# Fitting a nanobody to a lysozyme inhibitor domain

How does a binder cover a surface where greasy and charged side chains lie side by side? Burying hydrocarbon is generally favorable, but a charge stripped of water needs a polar partner. That is the problem posed by a site, made mostly of strands, on the C-type lysozyme inhibitor domain-containing protein of *Rhodoplanes elegans*. All structures here are computed, and every effect on binding is a prediction rather than a measurement.

Target sequence: MYITASAIVISLVVAAGAQEGQRLSCTGAMIEPTALAKTPQTIQVTVKSGNVSVDAGGKTTDARVVSNNTIQLKFEAGDLVGEYFHYTGQLFIIYPSGHLAQMTCSKK

Starting nanobody: QVQLQESGGGLVQAGGSLRLSCAVSGITLSGAIVYWYRQAPGKQRELVAIISLGGMTRYADSAKGRFTISRDNTKNTVYLQMDNLKPEDTAVYYCNAFSGDSNYWGQGTQVTVSS

Computed backbone of the complex, before any changes:
Amino acid sequence: MYITASAIVISLVVAAGAQEGQRLSCTGAMIEPTALAKTPQTIQVTVKSGNVSVDAGGKTTDARVVSNNTIQLKFEAGDLVGEYFHYTGQLFIIYPSGHLAQMTCSKK
Amino acid sequence: QVQLQESGGGLVQAGGSLRLSCAVSGITLSGAIVYWYRQAPGKQRELVAIISLGGMTRYADSAKGRFTISRDNTKNTVYLQMDNLKPEDTAVYYCNAFSGDSNYWGQGTQVTVSS
């Protein structure tokens, strides 16, 4: 059962976008909006119950899922907006300050 | 070669409207995050608006309710609709695009709002 699912994979169920409990471990950079300085950044993203939990530097932000399909997961929390692209594994988060997190993620 | 070309600036009376365009060539806009900035003489450049890859938008407090950023990926162009303009909006307006690891700037377009 589990073994056969992992063998063929994957794939038939992916039509629904990111799954409940999906964890993403992301690394990349935070880009300052004015001077464009880049600093290393790591982010953990968890999909749960119509929300996304974004954990950066020990601070957790819960964001509402805006759309969740086979192309991308979009989410927002107040002034924060985020987009994760399934095919490339790329994550972009735009913060209220204008800072941009530009990340590459692996699924856990 | 990547180019960003702003247009649509000019002289307008307070209370008027302008629509700025940022035409992009050399990269596909759908893969880019685009910022509008402005800079008045003697001041630091400031953020005005952002539009994400998927069309989600953010605005600086000075722009909320008056300005609207949008994109048309079929024309590879980003717009900034500016309504109810004030003399304080007088500045050079720049578009800036992030695509991959690269950052691209336009030359800027002058907006002058007379009282």

Residues are numbered sequentially along each chain, not by an antibody scheme. Each replacement is made in the best design so far and judged against it.

## 1. Aspartate in place of Asn103

Asn103, in the binder's CDR3 loop, grazes target Leu36. Would skipping this design mean missing a better binder?

No, predicted binding falls sharply, so asparagine stays. No reliable pose emerges, and the faint original contact does not explain so large a loss.

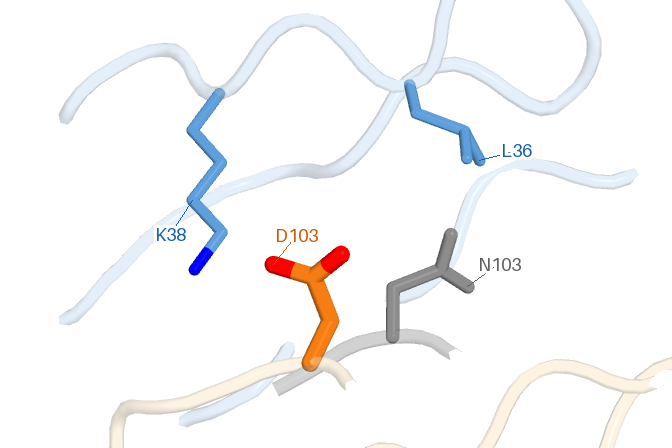
Aspartate (orange) in place of Asn103 (gray), with target Leu36 and Lys38 (blue). Throughout, dashed lines are the polar contacts of just the one model drawn; some don't hold up in repeat predictions, and the text doesn't count them.

## 2. Aspartate in place of Ser52

Ser52, in CDR2, hydrogen-bonds to target Glu83. Is this design likely to gain or lose affinity?

It is predicted to lose a great deal, and its placement becomes uncertain. The site probably needs a small hydrogen-bond donor, whereas aspartate is larger and brings a like charge toward Glu83.

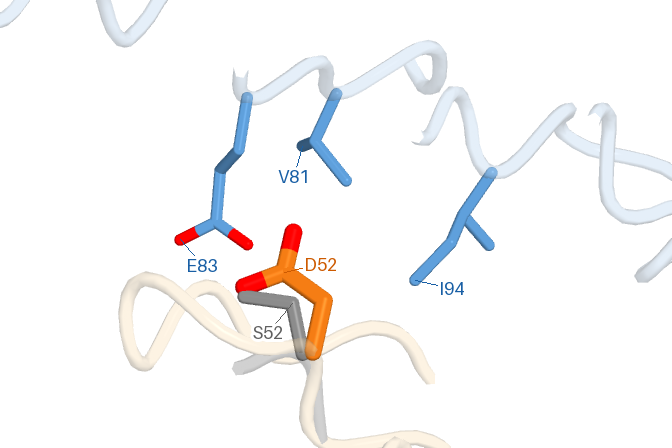
Aspartate in place of Ser52, laid onto the earlier pose, with target Val81, Glu83 and Ile94.

## 3. Threonine in place of Leu53

Leu53, in CDR2, rests against target Phe85 and Phe92, and its backbone hydrogen-bonds to target Glu83. True or false: threonine makes a weaker binder.

True, as modelled, and no dependable pose is found. Shorter and more polar, threonine may cover the aromatic rings poorly.

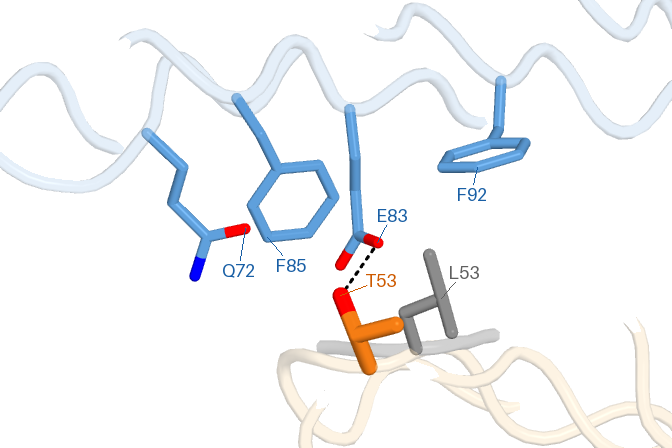
Threonine in place of Leu53, with target Glu83, Phe85 and Phe92.

## 4. Glutamate in place of Gly54

The backbone of Gly54, in CDR2, hydrogen-bonds to target Lys74 and Glu83. Is glutamate positive, negative or neutral for affinity?

Negative, by prediction, with no clear bound arrangement. A side chain may crowd this close backbone approach, and an acidic one could also repel Glu83.

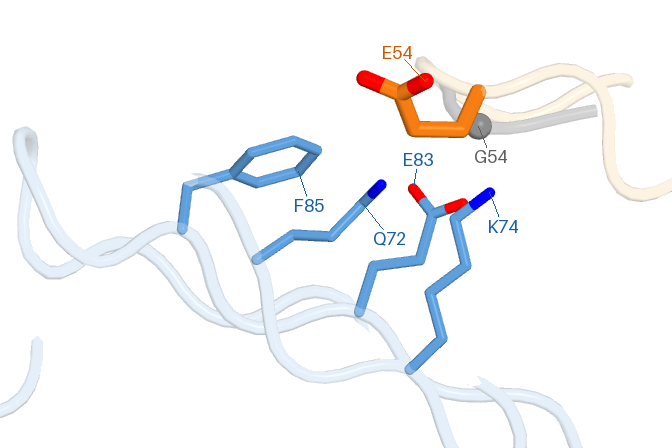
Glutamate in place of Gly54, with target Gln72, Lys74, Glu83 and Phe85.

## 5. Tyrosine in place of Met56

Met56, in CDR2, lies across target Lys74, Val81 and Glu83. With tyrosine there, how does the binder compare with the best design so far?

It is predicted to bind far worse and cannot be placed reliably. Flexible methionine plausibly follows a contour that a rigid ring cannot.

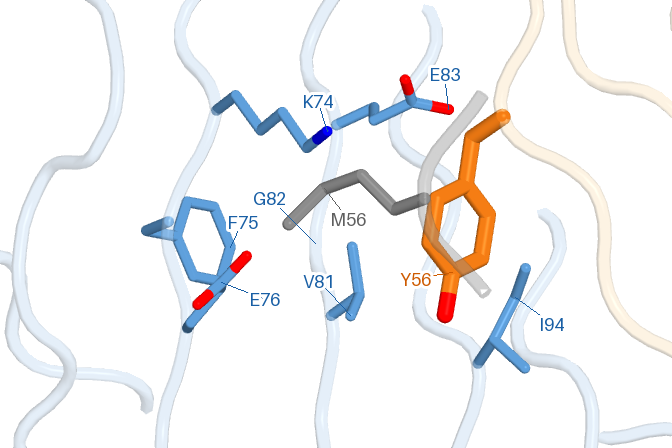
Tyrosine in place of Met56, with target Lys74, Glu76, Val81 and Glu83.

## 6. Phenylalanine in place of Gly55

Gly55, in CDR2, only brushes target Glu83. Does phenylalanine improve binding?

No, computed binding declines and the pose is unresolved. The bulky ring may disturb the loop, whose neighboring residues contact the target directly.

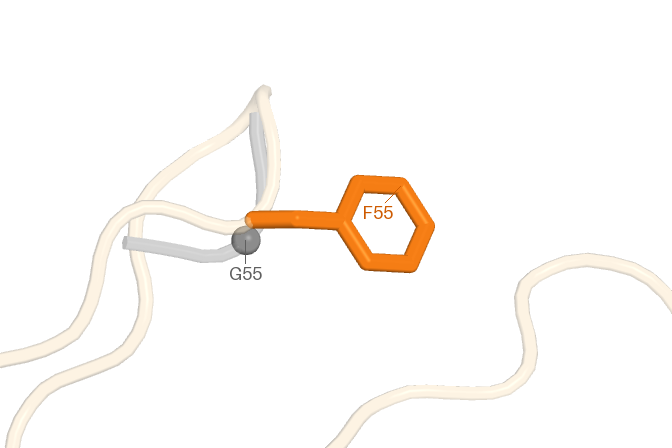
Phenylalanine in place of Gly55, with no target residue close enough to draw.

## 7. Serine in place of Phe98

Phe98, in CDR3, leans on target Ile31 and Leu100. Would leaving this design out cost us a better binder?

No, it is expected to bind about the same, and phenylalanine stays. Serine just reaches target Gln102, and binder Arg58 loses its hydrogen bond to the backbone of target Asp79. The ring apparently contributes less than its contacts suggest.

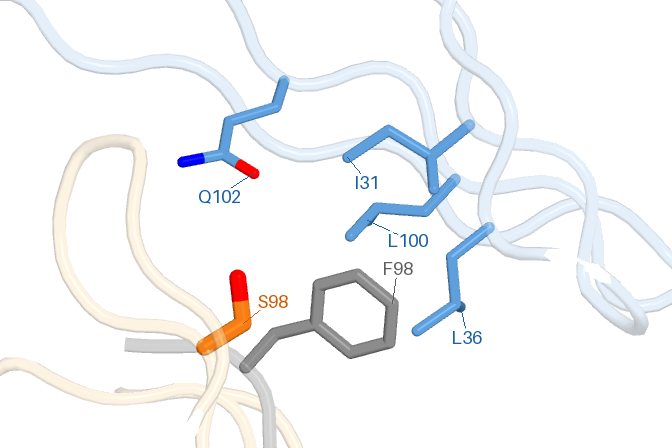
Serine in place of Phe98, with target Ile31, Leu36, Leu100 and Gln102.

## 8. Serine in place of Gly100

Gly100, in CDR3, makes a backbone hydrogen bond with target Gln102. Should affinity rise or fall with serine?

Probably neither: predicted affinity holds, and glycine is retained. Serine makes no lasting contact with the target, suggesting that the hydrogen bond is dispensable.

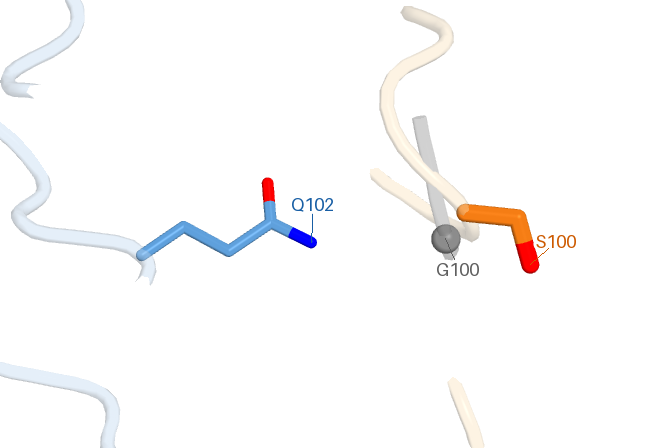
Serine in place of Gly100, with target Gln102.

## 9. Glycine in place of Asn103

Binder Asn103 has only a glancing contact with target Leu36. True or false: glycine weakens binding.

False, predicted binding strengthens, and this becomes the best design so far. Glycine still only skims Leu36, but binder Ile33 gains contact with target Ile94. Glycine's backbone freedom may let the nanobody settle more snugly, though the local contacts do not establish this.

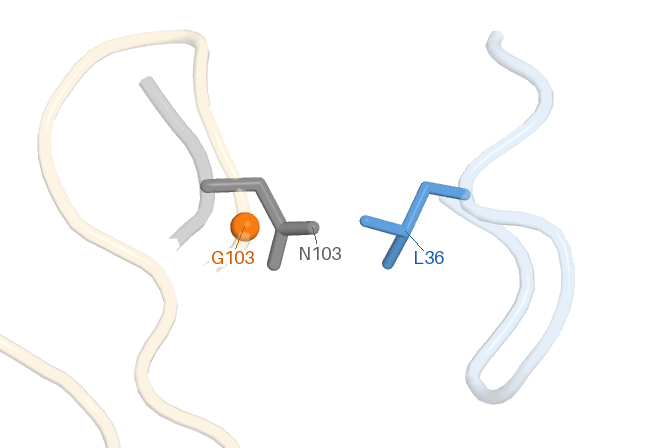
Glycine in place of Asn103, with target Leu36.

## 10. Asparagine in place of Tyr35

Tyr35, in CDR1, hydrogen-bonds to the backbone of target Gly98. Would you rate asparagine as positive, negative or neutral for affinity?

Strongly negative in the prediction, with no trustworthy pose. Asparagine can donate hydrogen bonds too, but probably lacks the reach to make this one.

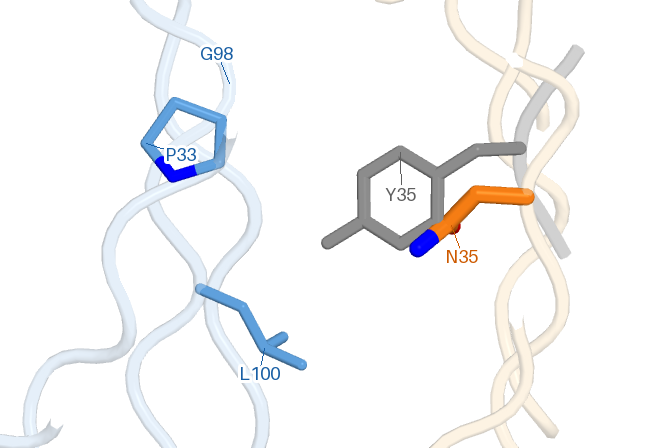
Asparagine in place of Tyr35, with target Pro33, Gly98 and Leu100.

## 11. Isoleucine in place of Leu53

Binder Leu53 meets target Phe85 and Phe92 while its backbone bonds to target Glu83. After this replacement, how does binding compare with that of the best design so far?

It is predicted to be better, so Ile53 is carried forward alongside Gly103. The same contacts persist, and binder Trp105 now meets target Thr34. Isoleucine branches like threonine but remains as large and nonpolar as leucine, so it may steady the loop while still covering the rings.

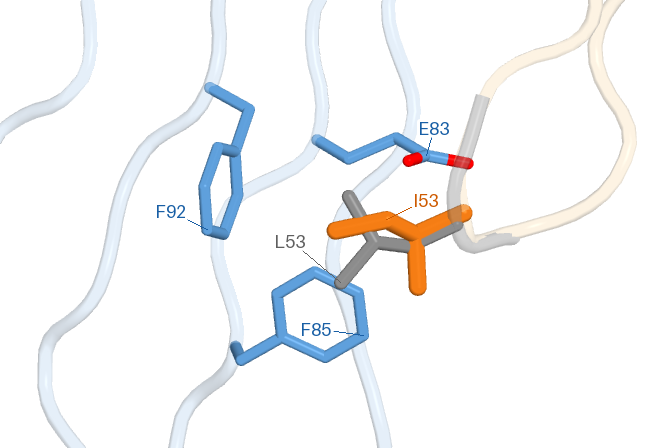
Isoleucine in place of Leu53, with target Glu83, Phe85 and Phe92.

## 12. Serine in place of Asp101

Asp101, in CDR3, engages target Lys38 through a salt bridge and a backbone hydrogen bond. Is serine an improvement?

No, modelled binding weakens, and aspartate stays. The backbone bond survives, but the salt bridge disappears, which is the likeliest cause. Elsewhere, binder Met56 gains contact with target Glu76, while binder Tyr35 and Phe98 lose contact with target Pro33 and Leu36, respectively.

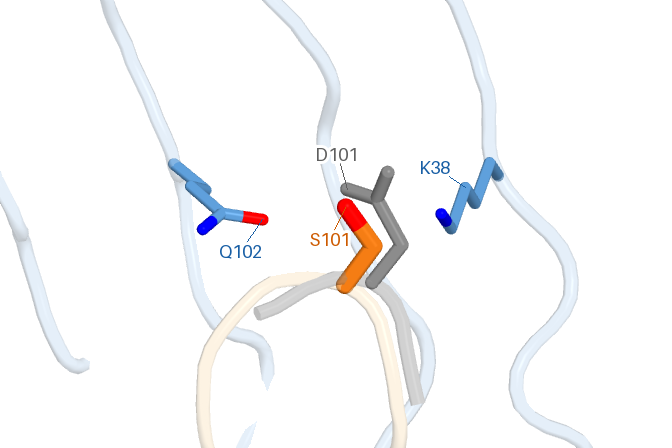
Serine in place of Asp101, with target Lys38 and Gln102.

## 13. Isoleucine in place of Arg58

Arg58, in CDR2, now lies against target Glu76, Asp79 and Val81. It forms a salt bridge with Glu76 and hydrogen-bonds to the target backbone at Gly78 and Asp79. Would passing over this design mean missing a better binder?

Yes, it is predicted to bind better, and Ile58 is kept. Isoleucine nestles against target Val81, Ile94 and Pro96, although binder Tyr35 loses contact with target Pro33. Covering this nonpolar patch may be worth more than arginine's polar bonds, for which water competes.

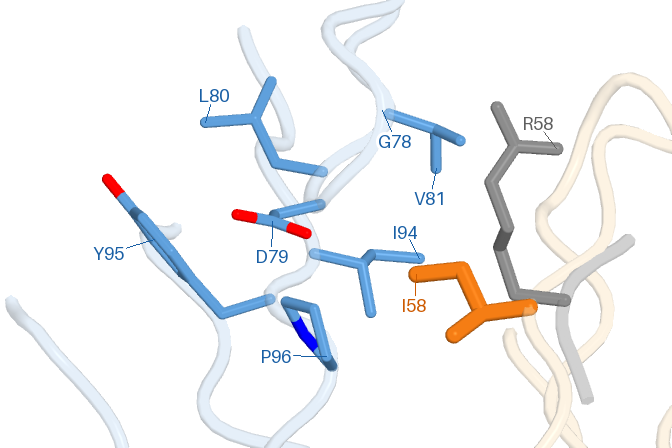
Isoleucine in place of Arg58, with target Asp79, Val81, Ile94 and Pro96.

## 14. Serine in place of Gly55

Binder Gly55 makes marginal contact with target Glu83. Is serine likely to raise or lower affinity?

Computed affinity stays about level, so glycine remains. Serine's contact with Glu83 is equally marginal. Given the phenylalanine result, this position seems to tolerate a small side chain better than a bulky one.

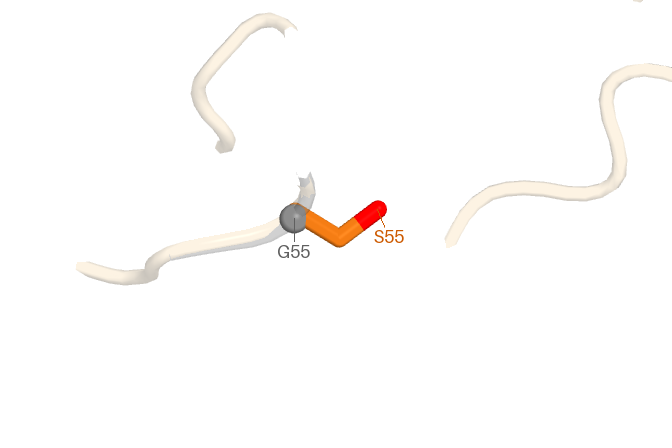
Serine in place of Gly55, with no target residue near enough to show.

## 15. Glutamate in place of Gly100

Binder Gly100 hydrogen-bonds through its backbone to target Gln102. True or false: glutamate yields a weaker binder.

False, predicted binding hardly shifts, and the best design so far is unchanged. Like serine here, glutamate finds no stable partner on the target, again implying a permissive position.

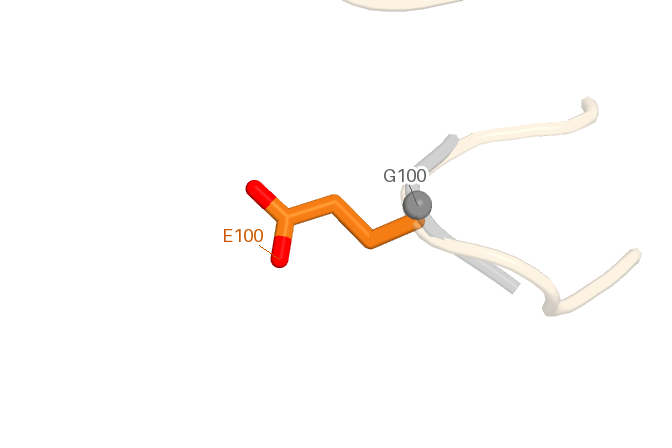
Glutamate in place of Gly100, with no target residue within drawing range.

## 16. Tyrosine in place of Ser52

The hydroxyl of binder Ser52 bonds to target Glu83. Is tyrosine's effect on affinity positive, negative or nil?

The predicted effect is heavily negative, and no convincing pose results. Tyrosine also has a hydroxyl, but its ring likely carries that group too far and crowds the interface.

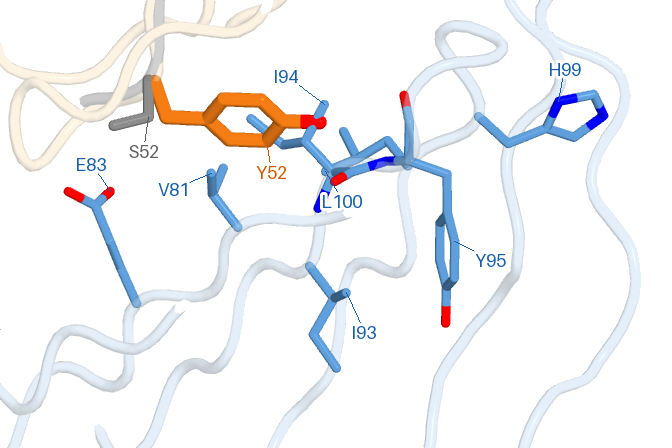
Tyrosine in place of Ser52, laid onto the earlier pose, with target Val81, Glu83, Ile94 and Leu100.

## 17. Asparagine in place of Ser52

Binder Ser52 is still hydrogen-bonded to target Glu83. With asparagine there, how does the binder compare with the best design so far?

It is expected to bind far worse, with no well-defined pose, so serine stays. Since even a neutral hydrogen-bond donor fares badly, size and geometry probably explain the losses at this position better than charge alone.

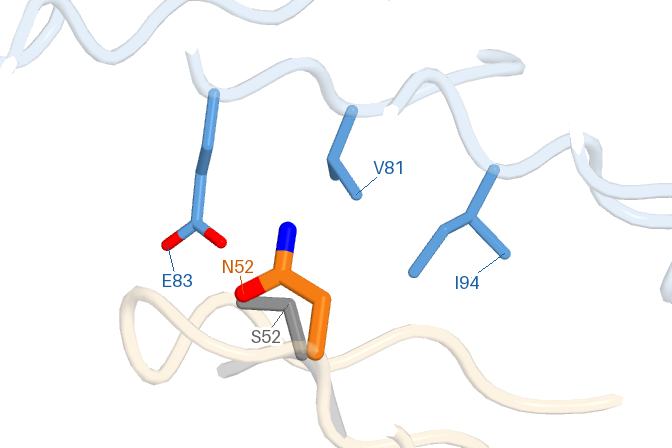
Asparagine in place of Ser52, laid onto the earlier pose, with target Val81, Glu83 and Ile94.

## What this target wants from a binder

The best overall is design 13, which combines glycine in place of Asn103 with isoleucine in place of both Leu53 and Arg58. It is predicted to bind far better than the starting nanobody, and its interface is modelled with confidence.

Final sequence: QVQLQESGGGLVQAGGSLRLSCAVSGITLSGAIVYWYRQAPGKQRELVAIISIGGMTIYADSAKGRFTISRDNTKNTVYLQMDNLKPEDTAVYYCNAFSGDSGYWGQGTQVTVSS

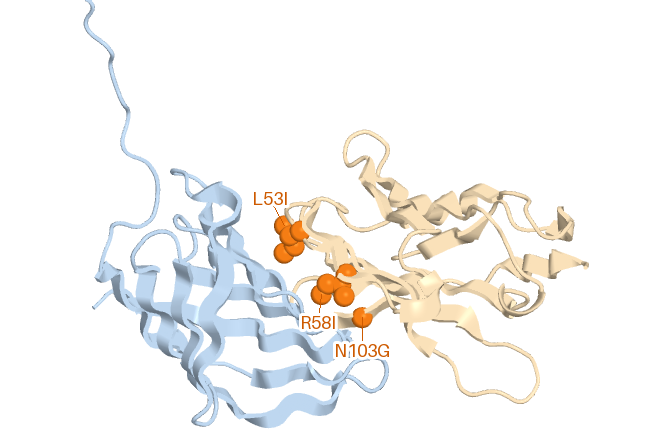
The final complex, with the target pale blue, the binder pale orange and the side chains that differ from the start as orange spheres.

The predictions favor a closely fitted CDR2. Ser52 and the backbone at binder positions 53 and 54 hydrogen-bond to target Glu83, with flexible Met56 alongside. Around this polar center they favor branched hydrocarbon: binder Ile53 against target Phe85 and Phe92, and binder Ile58 against target Val81, Ile94 and Pro96.

Beyond CDR2, they favor a long hydrogen-bond donor, Tyr35, reaching target Gly98, an acid at binder position 101 paired with target Lys38, and glycine at binder position 103. Binder positions 98 and 100 tolerate the replacements tried.

On the binder, the predictions argue against enlarging Ser52, putting aromatic rings at 55 or 56, introducing acids at 54 or 103, using short polar side chains at 35 or 53, and removing the charge at 101.